The surface this nanobody covers on phenol hydroxylase from Pseudomonadota is made of strands, their neighbouring loops and part of a helix. It mixes aromatic and aliphatic side chains with polar and acidic ones. Nothing here is measured at the bench: every structure and every effect is a computed prediction.

Target sequence, possibly a single domain of the protein: MTAGDAGKPSFDPRQCFVRVTQVRADGFIEFEFAVGDPLLSVDLILPAAAYREFCATNGAVQIPSVSR

Starting nanobody: QVQLQESGGGLVQAGGSLRLSCTYSGQTSSILIMGWFRQAPGKERETVATIANIGGRTQYADAVKGRFTISRDNAKDTVYLEMNSLKPEDTAVYYCASLDLPLLLRHELNWGQGTQVTVSS

Here is the predicted structure of the unmutated complex.
């Protein structure tokens, strides 16, 4: 098996990710949530405490907001 | 739970077009995102296109950009994948799936049973 066939991300629903897009002054966190593949992302908004519980409960890996 | 039923697969010549349909029913207000996925023989399942329930934002895999269009008709509880300029490498079983709020903690998608698309040269 060559690396060329496995070069693109495969769908793995056991992995999920969050990327914070804005911390609002009113205490809400805007973020992207991806399950299995970065293309499968949805924009969500939660109060900060609920955001923390969401991440902990889901084992979500935080992704930096920019590619740097 | 949400139930998903795909239709519209078949055999088509290269350069041809096909439209897949996915009807959804059940607790549909819990759907966060819907998408089309595909799996070719010997390959892993891959994301083709997604559409967010709120806002309707669409995203596409690079391999299908400009050729495929995902859309949703809420009056018919149906998500479509319009496939144009089909190539033999698009041959796969195509699955409809939803990311539903009740399944979120299980890191699961709700999957349809799949529909075969075969593109002949």
């Amino acid at each position: 098996m060559t690396a060329g066939d496995a070069g693109k991300p495969s769908f793995d629903p056991r992995q999920c990710f969050v990327r914070v897009t804005q911390v609002r002054a009113d205490g809400f966190i805007e973020f992207e949530f991806a399950v299995g593949d970065p293309l499968l992302s949805v924009d969500l908004i939660l109060p900060a405490a609920a955001y923390r519980e969401f991440c902990a409960t889901n084992g979500a890996v935080q992704i930096p907001s920019v590619s740097r | 739970q949400v139930q998903l039923q795909e239709s519209g697969g078949g055999l088509v010549q290269a350069g041809g077009s096909l439209r897949l349909s996915c009807t959804y029913s059940g607790q549909t207000s819990s759907i966060l995102i819907m998408g089309w996925f595909r799996q070719a023989p010997g390959k892993e399942r891959e994301t083709v296109a997604t559409i967010a329930n709120i806002g309707g934002r669409t995203q596409y895999a690079d391999a299908v950009k400009g050729r495929f269009t995902i859309s949703r008709d809420n009056a018919k509880d149906t998500v479509y994948l319009e496939m144009n300029s089909l190539k033999p490498e698009d041959t796969a079983v195509y699955y409809c799936a939803s990311l539903d709020l009740p399944l979120l903690l299980r890191h699961e998608l709700n999957w349809g049973q799949g529909t075969q698309v075969t593109v002949s040269s």

Numbering runs sequentially along each chain and follows no antibody scheme. In the starting model, the binder's framework residues F37 and W111 join L109 of CDR3 around target F11. Binder I33, T47, T50 and Q59 meet the target stretch from D37 to S41, and binder R57 pairs with target D43. In CDR3, L104 lies against target F33, and H107 against target C16 and N58.

From what the model says, L105Y likely has no effect on binding. The leucine, in CDR3, only grazes N58 on the target helix, and tyrosine does the same. Its ring and hydroxyl find no new partner, and the starting design remains the current lead.

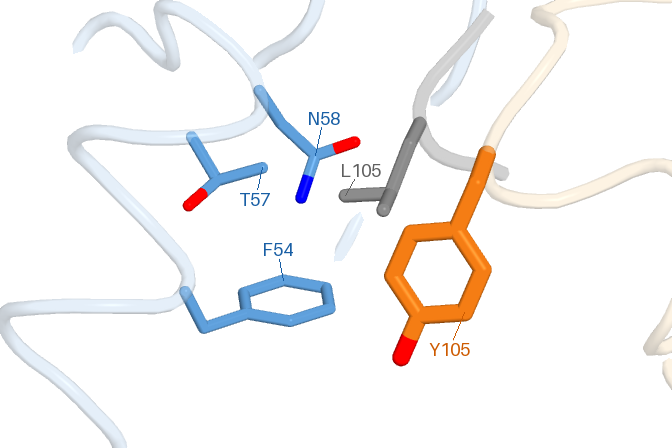
L105Y near target F54, T57 and N58, with the old side chain in gray, the new one in orange and target residues in blue. Each close-up shows one of several predicted models, with close polar atoms joined by dashes; the text follows the consensus of the predictions, so the two can differ.

Once T28I is made, the predicted interaction with the target is preserved. This CDR1 position makes no lasting contact as threonine or as isoleucine, so the added hydrophobic surface appears to have nothing to cover. The substitution is not kept.

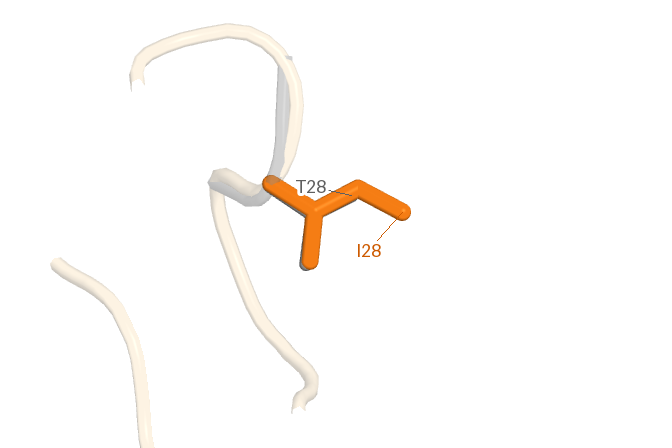
T28I, with the old binder laid onto the new pose and no target residue near enough to draw.

Judged against the current lead, the T50K mutant's modelled hold on the target is looser. T50, in CDR2, hydrogen-bonds to the backbone of target L39 and rests against target L40. With lysine, the model cannot place the binder reliably. A long, charged side chain probably fits poorly where a short one supplies both a hydroxyl and a little nonpolar surface. T50 stays.

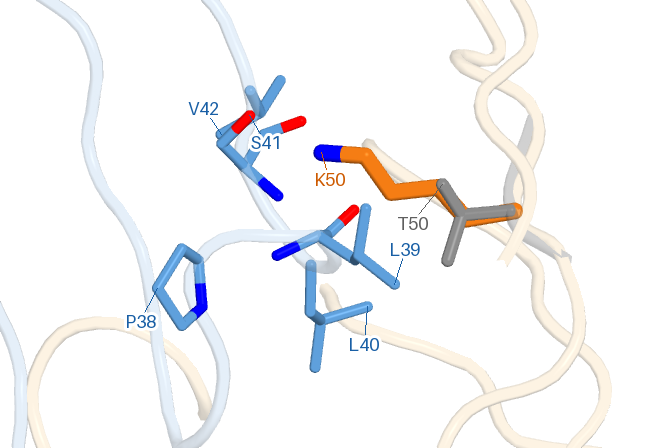
T50K laid onto the earlier design's pose, beside target L39, L40 and S41.

Introduce I54G and what you get is no shift in predicted binding. Neither residue at this CDR2 position engages the target steadily. Elsewhere, binder Q59 loses its hydrogen bond to the backbone of target L39, at no evident cost. The current lead is unchanged.

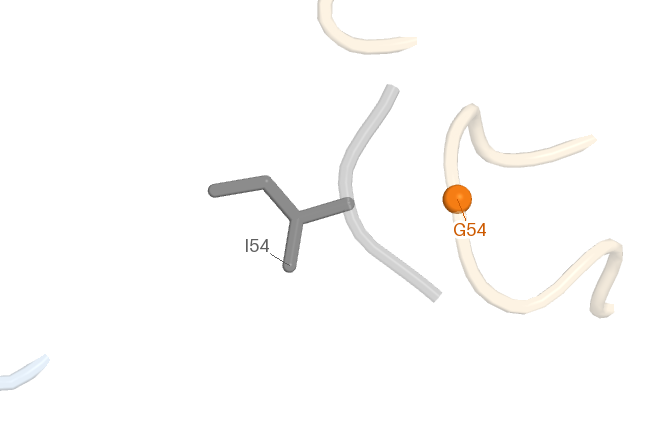
I54G, with no target residue within drawing range.

Following H107L+L109I, the modelled complex shows about the same binding. In CDR3, L107 gives up histidine's contact with target C16 and lies against target F33, F54 and N58, with a backbone hydrogen bond to N58. Position 109 moves from target F11 and L40 to P13. Binder L32 and L99 replace L104 on target F33, and binder L105 reaches target E53. The packing seems to be redistributed without net gain, and neither substitution is kept.

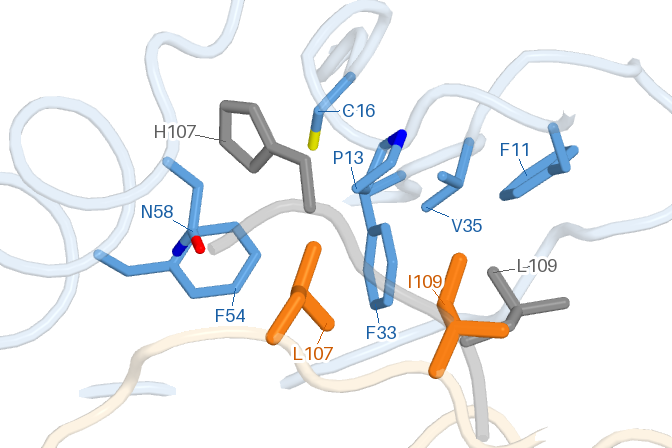
H107L+L109I among target F11, P13, F33, F54 and N58, with the old binder laid onto the new pose.

The model suggests that L104V+L105Q leaves binding much as it is. The pose shifts: position 104 trades target F33 for N58, and Q105 has no stable partner. Binder H107 loses its hydrogen bond to target N58 but meets target R14, while binder Q59 gains a bond to the backbone of target S41. These changes may offset one another, and the current lead stands.

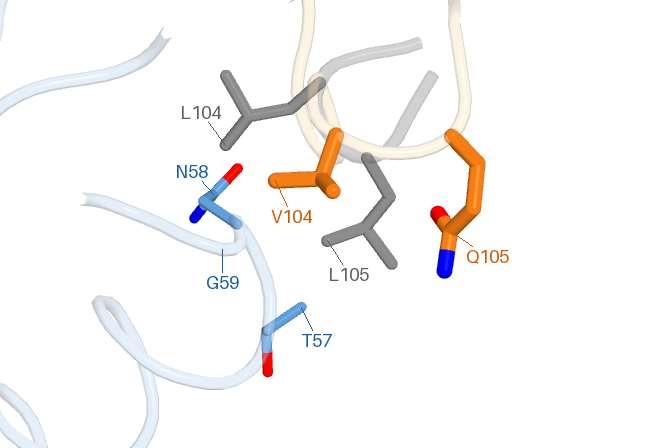
L104V+L105Q near target T57, N58 and G59, with the old binder laid onto the new pose.

With P102G made, the computed interaction stays level with that of the current lead. Exchanging proline for glycine should make CDR3 more flexible, but neither residue is in steady touch with the target. P102 is retained.

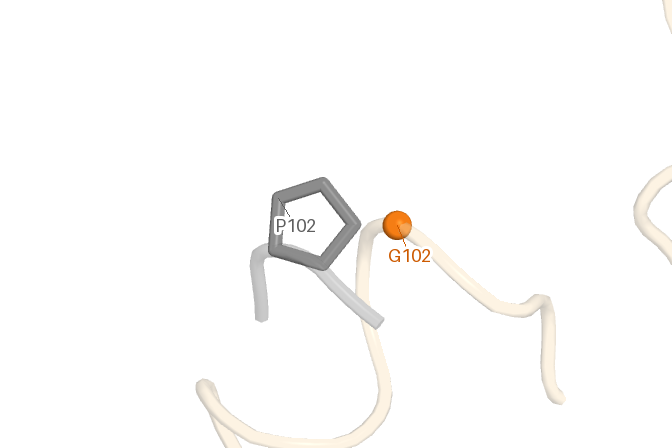
P102G, with no target residue close enough to show.

Against the current lead, the R57H mutant's predicted hold is neither firmer nor looser. The CDR2 arginine forms a hydrogen bond to target S41 and a salt bridge with target D43, and the shorter histidine keeps neither. These contacts seem to contribute little, as often happens when water competes for a charge pair. R57 stays.

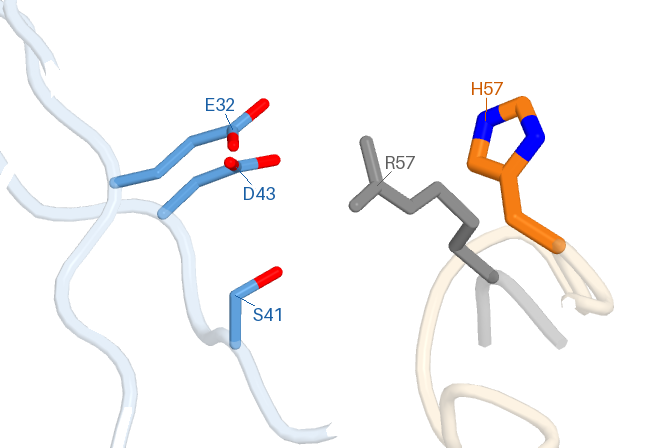
R57H beside target E32, S41 and D43.

Introduce R57P+L105R and the result is a decline in predicted binding. Beforehand, binder R57 engages target S41 and D43 and binder L105 brushes target N58; afterwards there is no trustworthy pose to inspect. Since R57H is tolerated, losing the arginine's contacts is an unlikely explanation by itself. Proline may distort CDR2, or arginine may suit position 105 poorly, but the pair cannot separate these possibilities. Both are dropped.

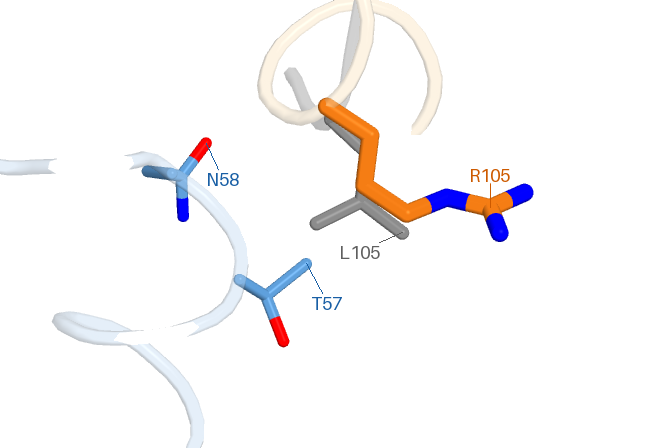
The L105R substitution near target T57 and N58.

Following A52R, the complex shows improved binding in the model. Alanine at this CDR2 position has no steady contact. Arginine reaches the target strands, forming salt bridges with E32 and D43, hydrogen-bonding to the backbone and side chain of S41, and lying against V42. Its charged tip and aliphatic stem plausibly suit a patch where acids border a nonpolar residue. Binder R57 gives up its bond to target S41. This mutant becomes the current lead.

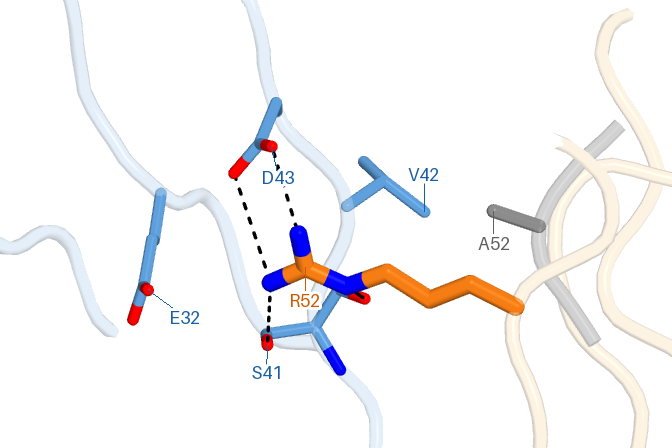
A52R with target E32, S41, V42 and D43.

From what the model says, I33Y+L105R likely diminishes binding severely. In the current lead, I33 of CDR1 sits against target L40 and V42, and binder L105 now rests on target F54. The mutant yields no dependable pose. Tyrosine may crowd the strand, and L105R again appears in a weakened pair, but neither is tested alone and so neither can take the blame. Both are discarded.

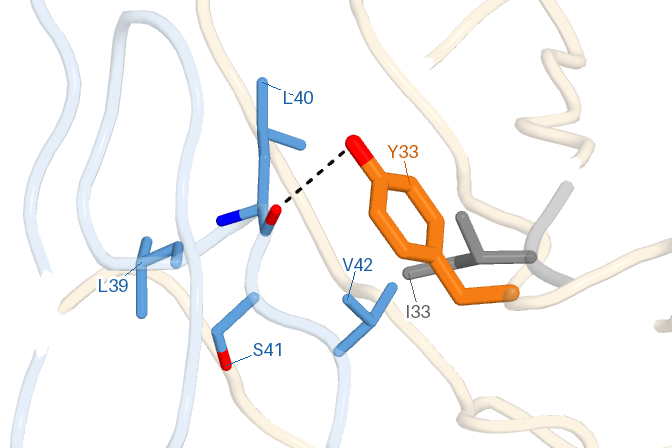
The I33Y substitution beside target L39, L40, S41 and V42.

Once L105G is made, the predicted interaction is strengthened. The leucine's contact with target F54 gives way to a backbone hydrogen bond from G105 to target N58. Binder L101 takes over F54, while binder H107 replaces L104 on target F33 and adds a backbone bond to N58. Binder R52 and R57 lose their salt bridges to target E32. Glycine may let CDR3 settle against the helix in a way that larger residues hinder. L105G joins A52R in the current lead.

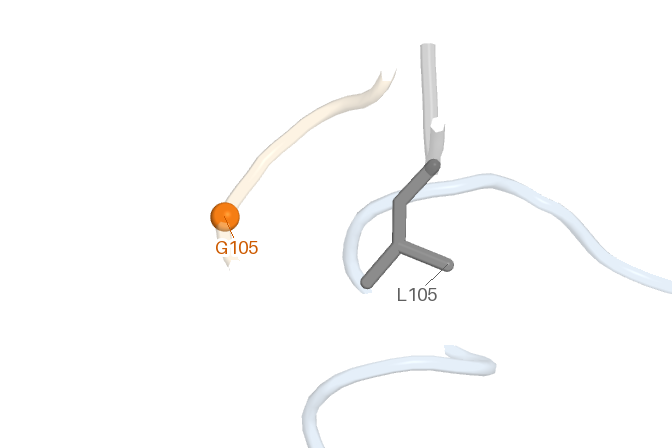
L105G, with the old binder laid onto the new pose and no target residue close enough to draw.

Judged against the current lead, the L109E mutant's computed hold is far looser. Leucine at this CDR3 position lies against target F11, whereas glutamate touches target P13 instead. The likely cost is lost hydrophobic packing, together with a charge placed next to a nonpolar patch. Isoleucine also moves to P13 in the earlier, tolerated H107L+L109I, which hints that the charge matters more. L109 stays.

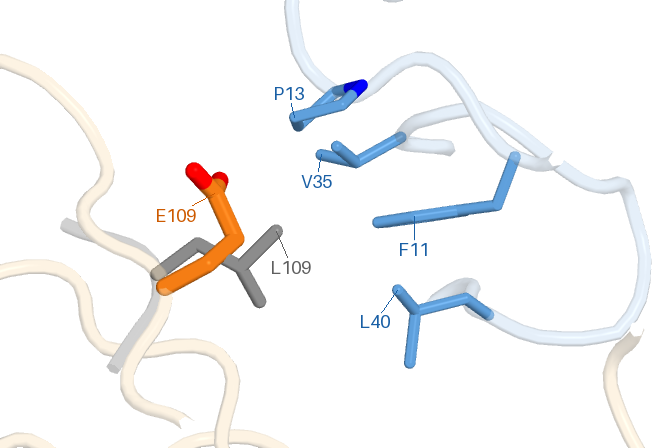
L109E among target F11, P13, V35 and L40.

Introduce I33A+H107R and what you get is an improvement in modelled binding. A33 only skims target L40 and V42, where isoleucine made fuller contact. R107 keeps histidine's packing with target F33 and V35 and its backbone bond to N58. It also reaches target C16, and its side chain bonds to the backbones of target P13 and N58 in place of histidine's bond to N58. Binder Q59 gains a bond to the backbone of target L39, and binder F37 leaves target L40. Arginine's reach is an appealing explanation, but its share cannot be separated from alanine's. Both are carried forward.

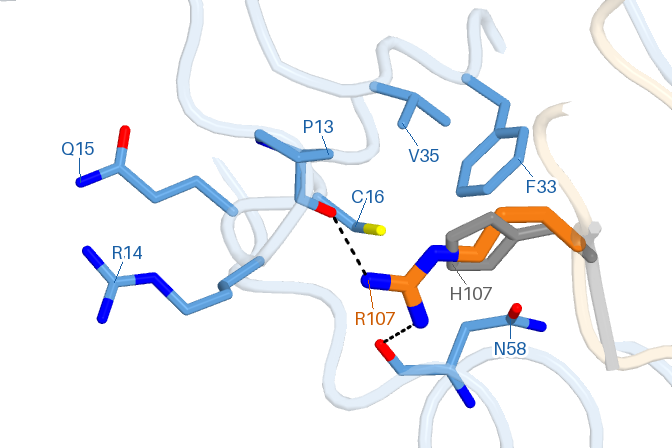
The H107R substitution among target P13, C16, F33, V35 and N58.

Following R52I, predicted binding is essentially unchanged. In the current lead, R52 again bridges both target E32 and D43, as well as bonding to S41 and touching V42. Isoleucine keeps only the V42 contact. This tempers the electrostatic reading of A52R: covering V42 may matter more than the salt bridges, at least in this background. R52 is retained.

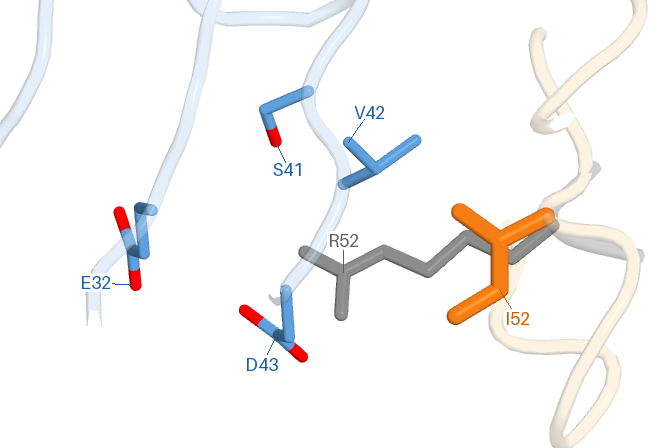
R52I facing target E32, S41, V42 and D43.

According to the model, G105F likely weakens binding sharply. Phenylalanine lands on target F54, binder L101 leaves it, and the backbone bond from position 105 to target N58 disappears. Binder R107 loses target F33 and its bond to the P13 backbone. New contacts from binder L104 to target F33 and V42, and from binder R57 to target E32, do not compensate. Much of this reverses the rearrangement seen with L105G, supporting the idea that bulk here holds CDR3 in a less favourable position. G105 stays.

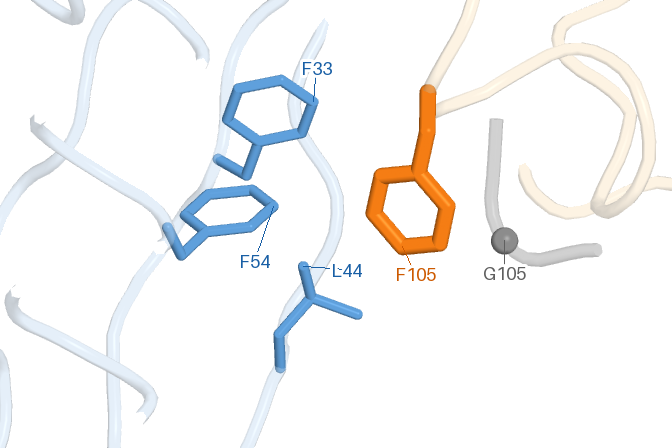
G105F near target F33, L44 and F54, with the old binder laid onto the new pose.

Once Q59I is made, the interaction is expected to be preserved. Isoleucine at this CDR2 position still leans on target L39 but cannot hydrogen-bond to its backbone. As with I54G, that bond appears dispensable. The current lead keeps Q59.

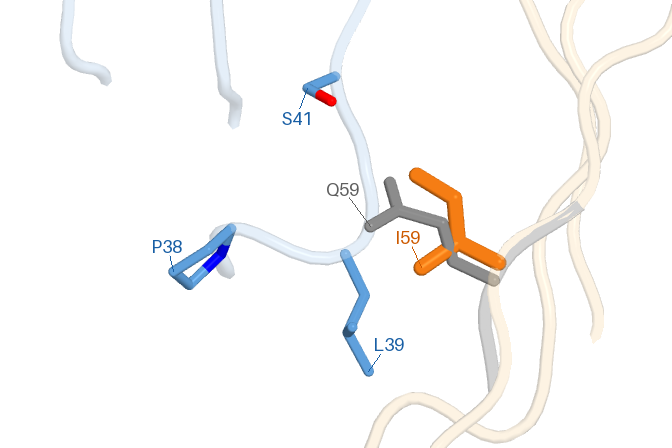
Q59I beside target P38, L39 and S41.

Compared with the current lead, the L32V+R107Q mutant has about the same predicted hold. V32 in CDR1 meets target V42 just as leucine does. Q107 keeps the packing with target C16, F33 and V35, the bond to the P13 backbone and its own backbone bond to N58, but lacks arginine's side-chain bond to the N58 backbone. Binder L101 gains target F33. In this pairing, a neutral hydrogen-bond donor seems sufficient at 107. Neither substitution is adopted.

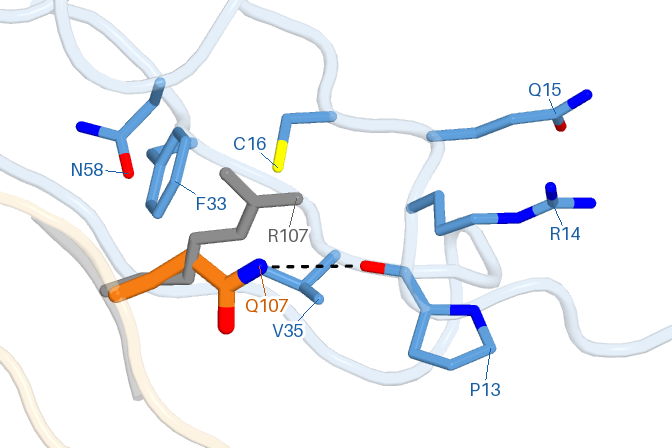
The R107Q substitution among target P13, C16, F33, V35 and N58.

Introduce R52N and there is no real shift in computed binding. Asparagine loses the salt bridges with target E32 and D43 and the bond to the S41 side chain, but still bonds to the S41 backbone and touches V42. Contact with target V42 is what arginine, isoleucine and asparagine share and alanine lacks. The current lead stays as it is.

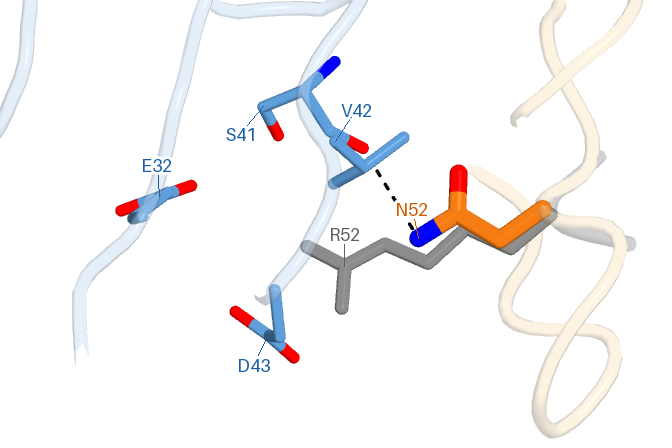
R52N next to target E32, S41, V42 and D43.

The best design overall is I33A+A52R+L105G+H107R. It is predicted to bind far better than the starting nanobody, and its interface is modelled with confidence.

Final sequence: QVQLQESGGGLVQAGGSLRLSCTYSGQTSSILAMGWFRQAPGKERETVATIRNIGGRTQYADAVKGRFTISRDNAKDTVYLEMNSLKPEDTAVYYCASLDLPLLGRRELNWGQGTQVTVSS

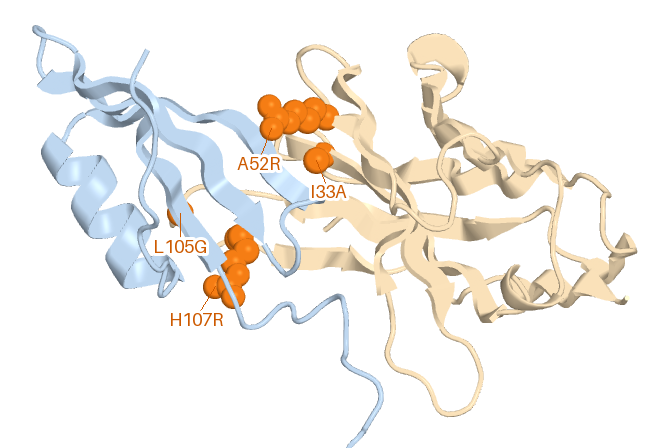
The whole final complex, with the target in pale blue, the binder in pale orange and side chains that differ from the start as orange spheres.

Against this target, the predictions favour hydrophobic cover combined with hydrogen bonds involving the backbone. Binder F37, L109 and W111 surround target F11, and position 109 is best left nonpolar. Binder L99 covers target V35 and L40, and binder L101 covers target F54, although neither position is varied. Along the target's loop and strand, the predictions favour keeping the short, hydroxyl-bearing T50 and giving binder position 52 enough length to reach target V42, with or without a charge. The polar contacts of binder R57 and Q59 appear optional.

At the target helix, the model prefers glycine at binder position 105, with its backbone bonded to target N58. At binder position 107 it favours a long hydrogen-bond donor that lies across target C16, F33 and V35 and reaches the P13 backbone, a preference seen only alongside alanine at binder position 33. The substitutions the predictions argue against are lysine at 50, glutamate at 109 and phenylalanine in place of glycine at 105, along with the pairs R57P+L105R and I33Y+L105R.